The target's only tryptophan stood beside its only phenylalanine, on a surface that otherwise mixed small alanines with histidine, lysine and arginine. A binder for this site therefore had to cover greasy and charged ground together. The target was formate dehydrogenase from Gammaproteobacteria, possibly a single domain of it, and the binder was an antibody Fv made of a heavy (VH) and a light (VL) variable domain. All structures and binding outcomes described here were computed from predicted interfaces; none has been measured.

Target sequence: MKVSESSVEHLVKMANQIVANVPAITPEARIENAAAHMKRFWTPVMTAKLKEHASHGAGELSPEAVRAVGLV

Starting design: VH: QVQLQESGPGLVKPSETLSVTCTVSGGSVGSIFTMWGWIRQPPGKGLEWIGSIYGSEFPDYNPSLKSRVTISVDTSKNQFSLKLSSVTAADTAVYYCARYPDYNYDYDLNSSGPPISHWGQGTLVTVSS VL: DIQMTQSPSTLSASVGDSVTITCRASQSISDDLAWYQQKPGKAPKLLIYKASTLQSGVPSRFSGSGSGTEFTLTISSLQPDDFATYYCQQYDSRPFTFGQGTKLEIK

The predicted pose of the binder on its target:
């Protein structure tokens, strides 16, 4: 599957929304749960593309989303 | 509770495009946590995973069908659809739409996918002249 | 692709019996295995996921076990409603694949 550049913007938005909305008891658990969700539901192409985007600067990723992407 | 209902053409001619639509009720097709899928079952035979779509935009297809398949979402109608091009008699099957589980915290970071929690009733599509 | 092989293909039993259906994966799938029940003319229904976790609303007479390449579905004290075809499915890696099915028939 090929992910376009507009799709990268959508992935950024989704990662921020996942981190913001996953239920968790602690901030650390929230980041871990967001990462687990992405590993379970995102394809390798999606995760690789977001990781590549994050490596060129966090851009619009929240600090917690940057950390979650690092665990994927 | 989430319910899934397939609607399809019943009969498709060889070489044409098979199109099936799944209407979702009791939930939103566009939720950021959801994944929707298509599975088929030739009469009297087993089940084959066709593909899935996550976040309305990110499809993933069985490599055996990838060149011929498109899965798409229409959030305005709360539907997702399957198109399979260039069909032959081998594509005759009951087509099921599927919903994967909502987000949960029973995580295994090494798992790449969830099981199917909800199935539609299925619709038979026959490929015949 | 990960091949899933079920045994037996057909199983005959009586109400009140306990039965075991086996599913073998061609490579390790950890515990990313689901069991489905399908009755004639109906869609499959999820029974068990993560090899051993019972789906909500499924009777406790259904149980699953296994990890790696060998998995079992056990149905204790069979009821008339349990005579159906059972499929395993791996969801460890794409493409997701199903076993060929085990038909459980009334003796």
């Amino acid at each position: 599957m090929k992910v376009s550049e507009s799709s990268v913007e959508h992935l950024v938005k989704m990662a921020n929304q996942i981190v913001a909305n996953v239920p968790a008891i602690t901030p650390e658990a929230r980041i871990e749960n967001a990462a687990a969700h992405m590993k379970r539901f995102w394809t390798p192409v999606m995760t690789a593309k977001l990781k590549e985007h994050a490596s060129h600067g966090a851009g619009e990723l929240s600090p917690e989303a940057v950390r979650a992407v690092g665990l994927v | 509770q989430v319910q899934l209902q397939e609607s399809g053409p019943g009969l498709v001619k060889p070489s044409e495009t098979l199109s099936v639509t799944c209407t979702v009720s009791g939930g939103s097709v566009g939720s950021i946590f959801t994944m929707w899928g298509w599975i088929r079952q030739p009469p009297g035979k087993g089940l084959e995973w066709i593909g899935s779509i996550y976040g309305s935009e990110f499809p993933d297809y069985n490599p055996s069908l990838k060149s011929r398949v498109t899965i798409s979402v229409d959030t305005s109608k709360n539907q997702f659809s399957l198109k399979l091009s260039s069909v032959t008699a081998a594509d005759t099957a009951v087509y099921y739409c599927a919903r994967y589980p909502d987000y949960n915290y029973d995580y295994d970071l090494n798992s790449s996918g969830p099981p199917i929690s909800h199935w539609g009733q299925g619709t038979l599509v026959t490929v015949s002249s | 692709d990960i091949q899933m092989t079920q045994s037996p293909s057909t199983l005959s039993a009586s109400v009140g019996d306990s039965v075991t259906i086996t599913c073998r994966a061609s490579q390790s799938i950890s515990d990313d295995l689901a069991w489905y029940q399908q009755k004639p003319g109906k869609a499959p229904k999820l029974l068990i996921y993560k090899a051993s976790t019972l789906q909500s609303g499924v009777p406790s007479r259904f149980s699953g076990s296994g990890s790696g390449t060998e998995f079992t579905l056990t149905i204790s004290s069979l009821q008339p409603d349990d005579f159906a075809t059972y499929y395993c499915q791996q969801y460890d890696s794409r493409p997701f694949t199903f076993g060929q099915g085990t038909k459980l028939e009334i003796k």

Residues were numbered sequentially along each chain. The tryptophan was Trp42 and the phenylalanine Phe41. In the starting model, VH Tyr54 in CDR-H2 lay against both and hydrogen-bonded to target His37 and Trp42. Nearby, VH Phe58 covered target Leu11, Met14 and Met46, among others, while VH Glu57 hydrogen-bonded to target Ser7 and His10. From CDR-H1, VH Phe33 met target Ile18, Asn21 and His37. From CDR-H3, VH Tyr103 reached target Val22, Pro23, Asn33 and His37. The light chain contributed little, and its Lys50 sat near target Arg40, which carries the same charge.

The first mutant combined two CDR-H3 mutations, Pro101Ala + Ser112Asn in VH. When they were modeled, the complex with the target was predicted to be stabilized relative to the starting design, and both were carried forward. Residue 101 grazed target Phe41 before and after. Ser112 had only brushed target Arg40, whereas Asn112 touched Lys39 as well, again lightly. Elsewhere, VH Leu109 came to rest on target Ala35 and VL Arg94 on target Thr43, while VH Glu57 and Phe58 lost contact with target Ser7. The polar asparagine may have suited the charged pair, but the two mutations were not separated.

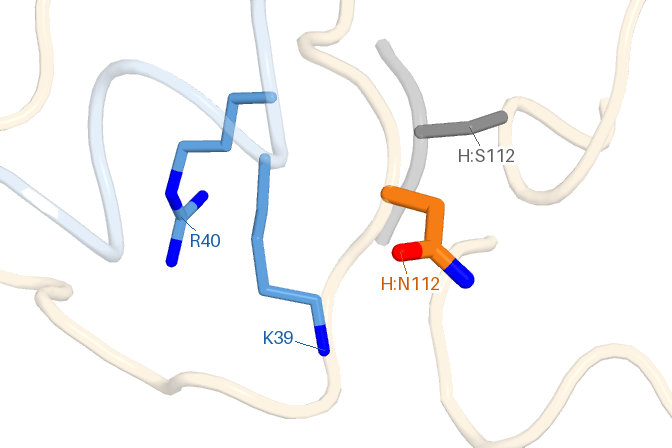
VH Ser112Asn near target Lys39 and Arg40, with the old side chain in gray, the new one in orange and the target's residues in blue. Throughout, dashed lines are the polar contacts of just the one model drawn; the text follows the consensus of the predictions, so the two can differ.

The next mutation, Phe33Trp, was made in CDR-H1 of VH. Following it, binding to the target was predicted to be enhanced over the best design so far, and the tryptophan was kept. Phe33 had lain against target Ile18, Asn21 and His37; Trp33 held all three and added Val22. The backbone of neighboring VH Ile32 also gained a hydrogen bond to target His37. The larger aromatic surface probably accounted for part of the gain.

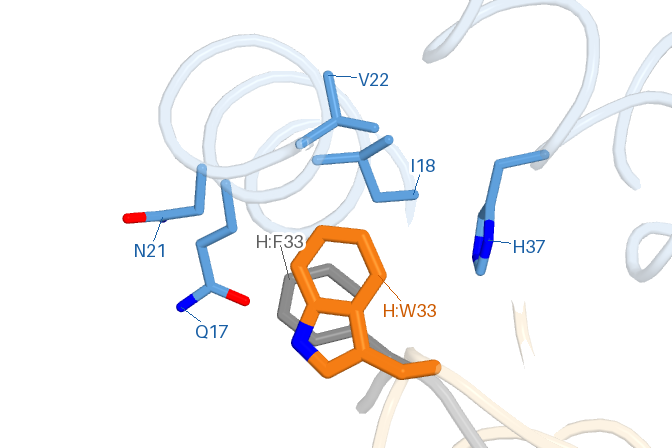
VH Phe33Trp beside target Gln17, Ile18, Asn21, Val22 and His37.

Phe58Met + Asn112Glu paired a CDR-H2 mutation with one in CDR-H3 of VH. This mutant was predicted to bind the target far less tightly than the best design so far, which was retained. Phe58 had covered target Leu11, Met14 and Met46, and Asn112 had skimmed Lys39 and Arg40. The model could not place the mutant reliably, so there were no new contacts to interpret. Glutamate's charge is opposite to that of the lysine and arginine, so simple charge matching did not explain the result.

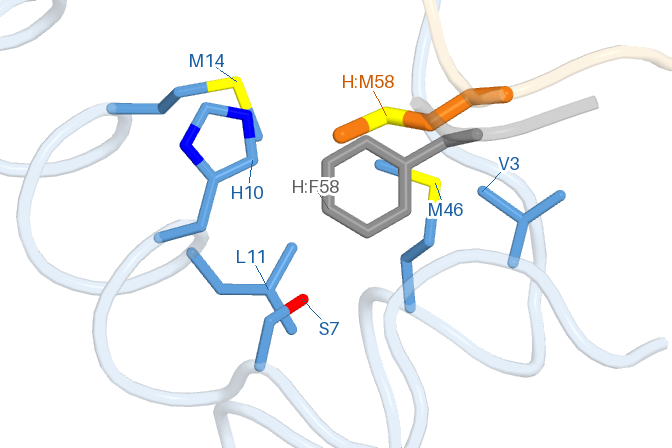
VH Phe58Met near target Val3, Ser7, His10, Leu11, Met14 and Met46.

Tyr103Met in CDR-H3 of VH was then combined with Arg94Met in CDR-L3 of VL. With this pair, the predicted hold of the binder on the target loosened greatly, and neither mutation was adopted. Tyr103 had rested on target Val22, Pro23 and His37, while VL Arg94 had made slight contact with Arg40, Phe41, Trp42 and Thr43. No trustworthy placement emerged for either methionine. The mutant removed an aromatic ring and a positive charge together, and the contacts could not show which loss mattered.

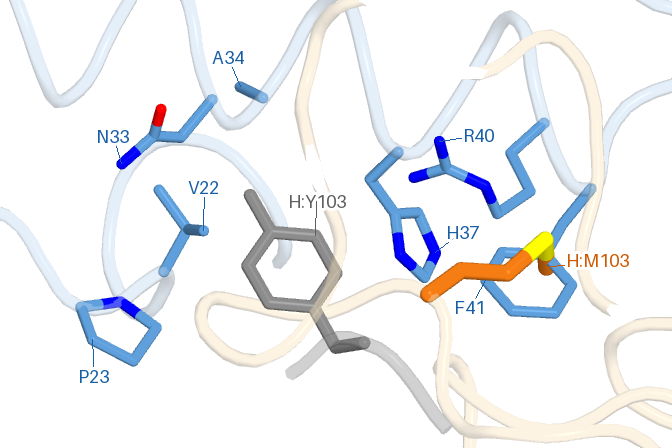
VH Tyr103Met, laid onto the earlier design's pose, near target Val22, Pro23, Asn33, Ala34, His37, Arg40 and Phe41.

Ile32Leu was a conservative mutation in CDR-H1 of VH. When it was modeled, the complex was predicted to be strongly destabilized, and isoleucine was retained. Leu32 still lay against target Met14 and Gln17, as Ile32 had, but the hydrogen bond from its backbone to target His37 was gone. Backbone hydrogen bonds from VH Asp106 to target Arg40 and from VH Leu109 to target Lys39 also vanished, as did the contact of Leu109 with Ala35. Since the two side chains match in size and polarity, the lost hydrogen bonds were the likelier reason.

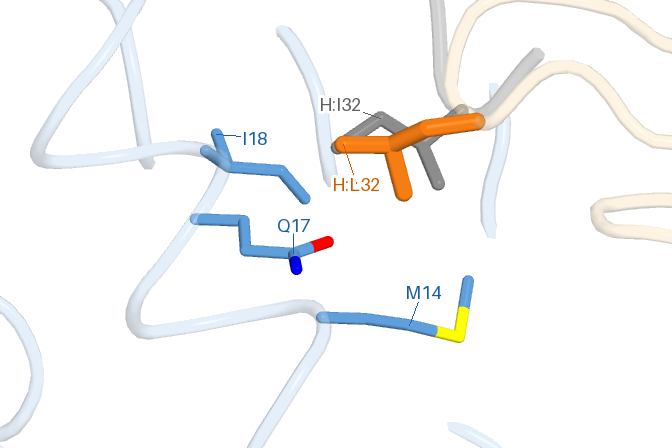
VH Ile32Leu against target Met14, Gln17 and Ile18.

Phe58Gly + Tyr103Ile changed CDR-H2 and CDR-H3 of VH at once. Following these mutations, binding to the target was predicted to be severely reduced compared with the best design so far, which stood unchanged. Phe58 had filled the space against target Leu11, Met14 and Met46, and Tyr103 had covered Val22, Pro23 and His37. Neither replacement could be placed with confidence. Glycine has no side chain with which to cover the greasy patch, a plausible contribution to the loss, though the effect of isoleucine was not isolated.

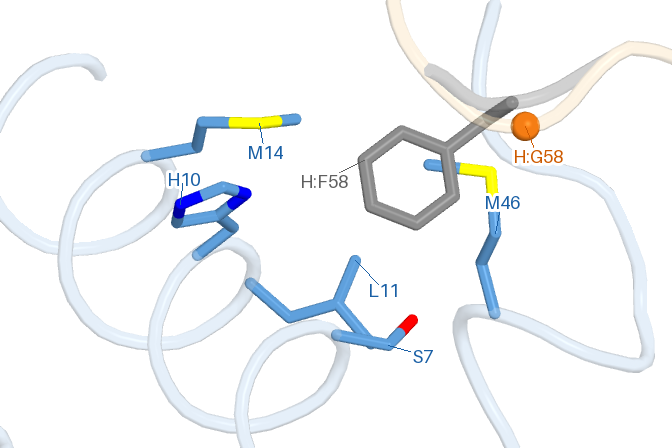
VH Phe58Gly, laid onto the earlier design's pose, near target Ser7, His10, Leu11, Met14 and Met46.

In Tyr54Leu + Leu109Phe, one mutation lay in CDR-H2 and the other in CDR-H3 of VH. The mutant was predicted to bind the target about as tightly as the best design so far, and it was not carried forward. Leu54 kept the contacts of Tyr54 with target Met14, Phe41, Trp42 and Met46 but lost the hydrogen bonds to His37 and Trp42. Leu109 had touched target Ala35 and Ala36 and hydrogen-bonded to Lys39 through its backbone; Phe109 held no lasting contact. VH Phe58 gained target His10. The nonpolar cover kept by Leu54 may have softened these losses.

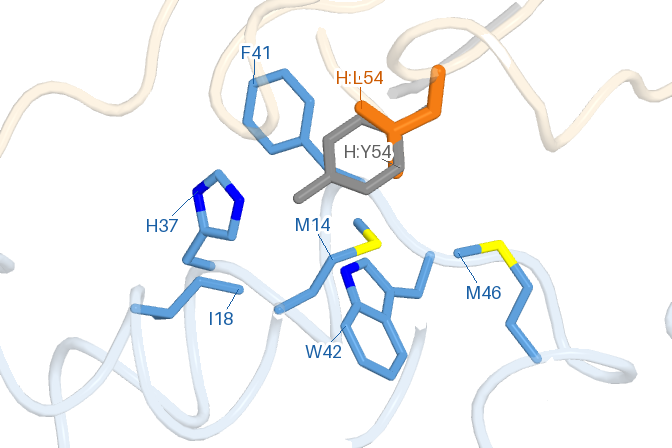
VH Tyr54Leu near target Met14, Ile18, His37, Phe41, Trp42 and Met46.

Phe58Met in VH was next examined alone. With this mutation, the predicted hold of the binder on the target loosened, and phenylalanine stayed in place. Met58 kept target Leu11, Met14 and Met46 and even added His10, while VH Tyr105 settled on target Pro23. However, VH Asp106 lost both its salt bridge and its backbone hydrogen bond to target Arg40, and that lost charge pairing may have outweighed the gains. Methionine was thus unfavorable by itself, though the predicted loss was smaller than when it was paired with Asn112Glu.

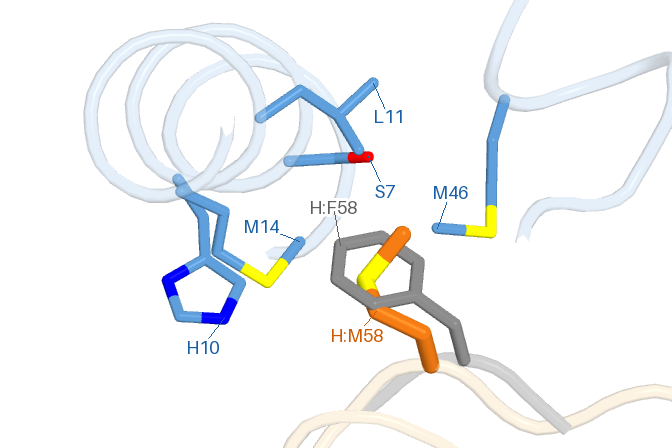
VH Phe58Met beside target Ser7, His10, Leu11, Met14 and Met46.

Gly30Ser placed a small polar side chain in CDR-H1 of VH. When it was modeled, the complex was predicted to be stabilized relative to the best design so far, and Ser30 was carried forward. Neither glycine nor serine held any lasting contact with the target. The one recorded gain was at a distance, where VH Phe58 now met target His10. The contacts offered no direct explanation for the improvement.

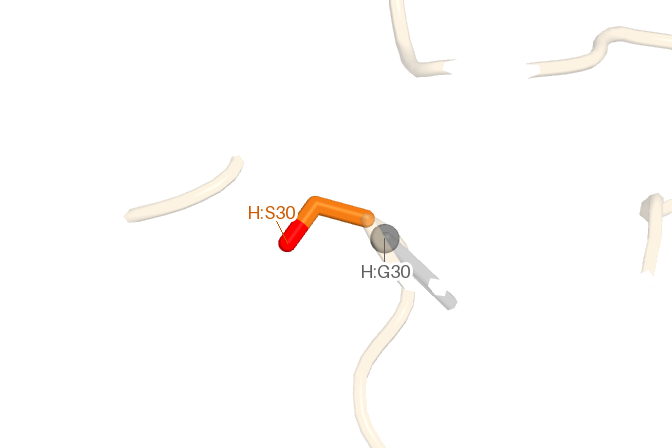
VH Gly30Ser, with no target residue close enough to be drawn.

Tyr105Asp exchanged an aromatic residue in CDR-H3 of VH for a small acidic one. Following this mutation, binding to the target was predicted to be severely reduced, and tyrosine was restored. Tyr105 had only skimmed target Pro23, and Asp105 made no lasting contact at all. The loss of a large aromatic side chain may have contributed, but so slight a contact did not account for so large an effect.

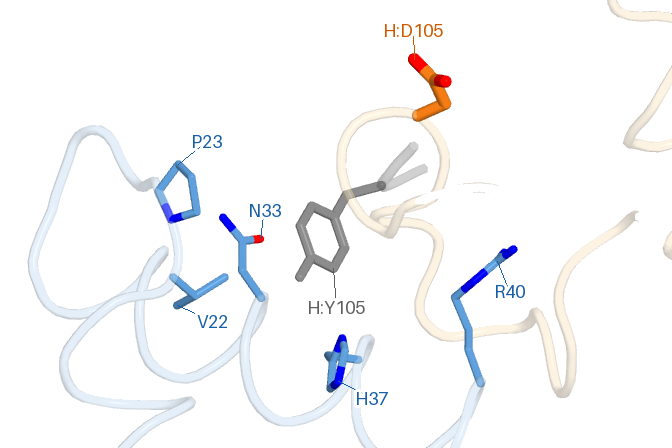
VH Tyr105Asp near target Val22, Pro23, Asn33, His37 and Arg40.

Glu57His + Asp60Leu removed two acidic residues from CDR-H2 of VH. The mutant was predicted to bind the target far less tightly than the best design so far, and both acids were kept. Glu57 had hydrogen-bonded to target Ser7 and His10; His57 merely lay against His10. Leu60 preserved the contact of Asp60 with target Thr43. Three other contacts disappeared: VH Ile32 with Met14, VH Phe58 with Ser7, and VH Leu109 with Ala35. The lost hydrogen bonds of Glu57 were a likely factor, although the mutations were not tested apart.

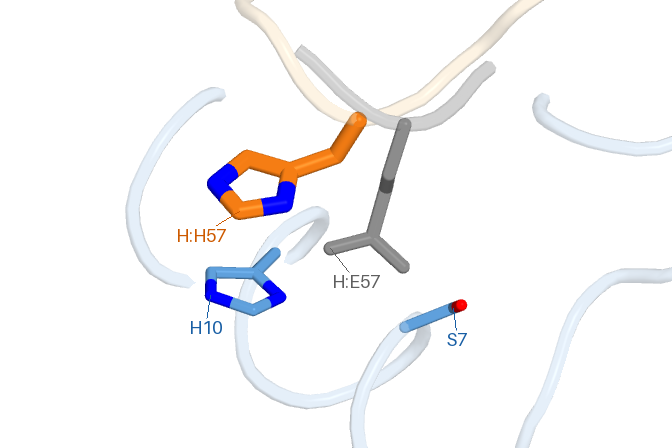
VH Glu57His facing target Ser7 and His10.

Phe58Trp enlarged the aromatic side chain in CDR-H2 of VH. With this mutation, the predicted hold of the binder on the target loosened, and Phe58 was again retained. Phenylalanine had covered target Ser7, His10, Leu11, Met14 and Met46, whereas Trp58 kept only Ser7, Leu11 and Met46. The bulkier ring system was probably too large for this spot.

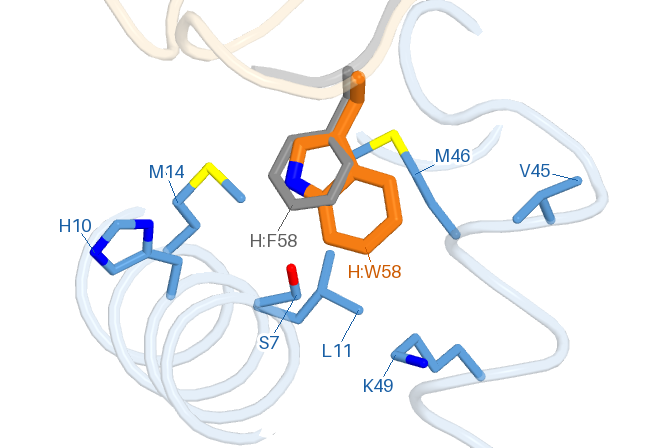
VH Phe58Trp near target Ser7, His10, Leu11, Met14, Val45, Met46 and Lys49.

Tyr107Lys replaced an aromatic residue in CDR-H3 of VH with a positively charged one. When it was modeled, the complex was predicted to be essentially unaffected, and the mutation was not carried forward. Tyr107 had lain against target Asn33, a contact that Lys107 did not maintain. In exchange, VH Asp102 gained a hydrogen bond to target His37 and a contact with Phe41, which may have balanced the loss.

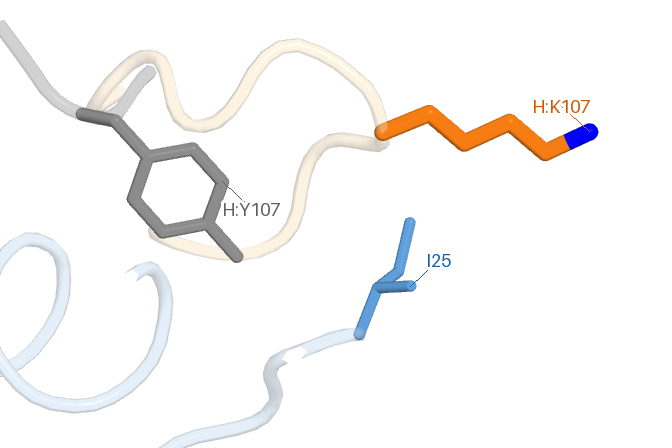
VH Tyr107Lys, with the old binder laid onto the new pose, near target Ile25.

Tyr103Asp + Asn104Gln altered two adjacent residues in CDR-H3 of VH. Following these mutations, binding to the target was predicted to be enhanced over the best design so far, and both were carried forward. Tyr103 had by then been resting on target Pro23 alone; Asp103 gave this up and lightly touched Arg40. Asn104 had itself grazed Arg40, while Gln104 held no lasting contact. An acidic side chain near an arginine is favorable in charge, which may have helped, but the contribution of each mutation remained unresolved.

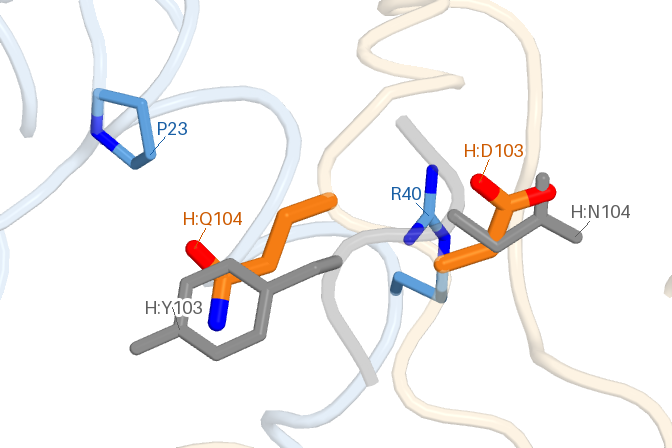
VH Tyr103Asp + Asn104Gln near target Pro23 and Arg40.

Trp33Ile + Tyr54Asp removed aromatic residues from CDR-H1 and CDR-H2 of VH. This mutant was predicted to bind the target far less tightly than the best design so far, and both aromatics were retained. Trp33 had covered target Ile18, Asn21, Val22 and His37. Tyr54 had lain against Met14, Phe41, Trp42 and Met46, with hydrogen bonds to His37 and Trp42. The mutant could not be placed dependably. A small charged aspartate was probably a poor substitute against so greasy a surface, but the share due to Ile33 was unknown.

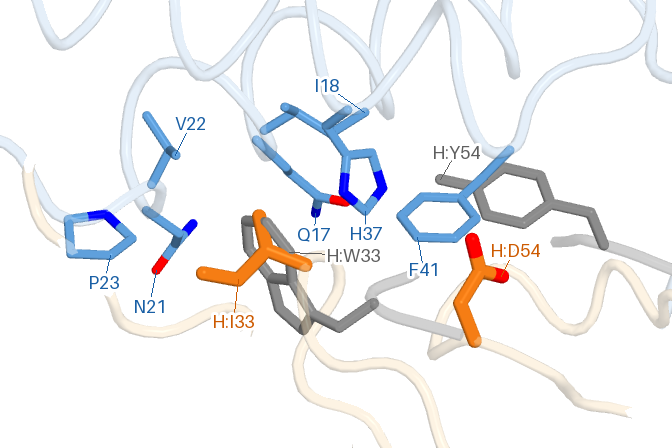
VH Trp33Ile + Tyr54Asp near target Gln17, Ile18, Asn21, Val22, Pro23, His37 and Phe41.

Asp60Tyr + Leu109Glu changed CDR-H2 and CDR-H3 of VH together. With these mutations, the predicted hold of the binder on the target loosened greatly, and neither was adopted. Tyr60 still met target Thr43, and VL Arg94 joined it there. Glu109 kept the backbone hydrogen bond to target Lys39 but lost the contacts of Leu109 with Ala35 and Ala36. A charged side chain was probably ill suited to these nonpolar alanines, though the pair was not separated.

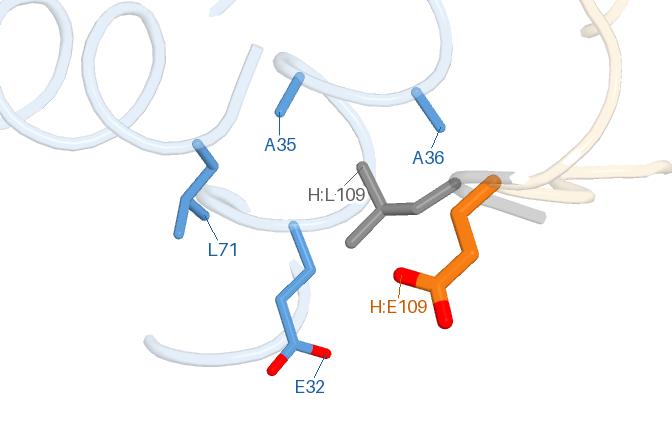
VH Leu109Glu near target Glu32, Ala35, Ala36 and Leu71.

The best design overall was therefore the mutant that introduced Tyr103Asp + Asn104Gln. Beyond the starting design it carried Gly30Ser, Phe33Trp, Pro101Ala, Tyr103Asp, Asn104Gln and Ser112Asn, all in VH, and its binding was predicted to be far better.

Final design: VH: QVQLQESGPGLVKPSETLSVTCTVSGGSVSSIWTMWGWIRQPPGKGLEWIGSIYGSEFPDYNPSLKSRVTISVDTSKNQFSLKLSSVTAADTAVYYCARYADDQYDYDLNSNGPPISHWGQGTLVTVSS VL: DIQMTQSPSTLSASVGDSVTITCRASQSISDDLAWYQQKPGKAPKLLIYKASTLQSGVPSRFSGSGSGTEFTLTISSLQPDDFATYYCQQYDSRPFTFGQGTKLEIK

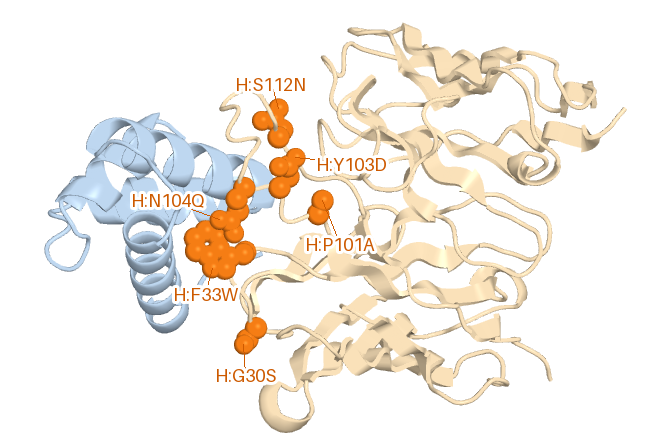
The whole final complex, with the target in pale blue, the binder in pale orange and the side chains that differ from the start as orange spheres.

Taken together, the predictions favored a binder that held this target mainly through VH. In CDR-H1, they favored a broad aromatic at position 33, where tryptophan covered target Ile18, Asn21, Val22 and His37, and isoleucine rather than leucine at position 32. Serine at position 30 was also favored, for reasons the contacts did not show. In CDR-H2, position 58 called for phenylalanine: methionine and tryptophan were each predicted to be worse alone, and glycine fared badly in a pair. Position 54 appeared to need a largely nonpolar side chain against target Phe41 and Trp42. Leucine was tolerated there alongside a second mutation, whereas aspartate appeared only in a failing pair. Glu57 seemed worth keeping for its hydrogen bonds to target Ser7 and His10, although its replacement was never tested alone.

In CDR-H3, the predictions clearly favored tyrosine over aspartate at position 105, while position 107 tolerated lysine. Position 103 depended on context: methionine and isoleucine appeared in failing pairs, yet aspartate beside Gln104 was favored near target Arg40. At position 109, an uncharged side chain appeared safer against target Ala35 and Ala36, again on evidence from pairs only. The predictions thus advised against trimming or overfilling position 58, and gave reason for caution about placing charge against the target's greasy surfaces.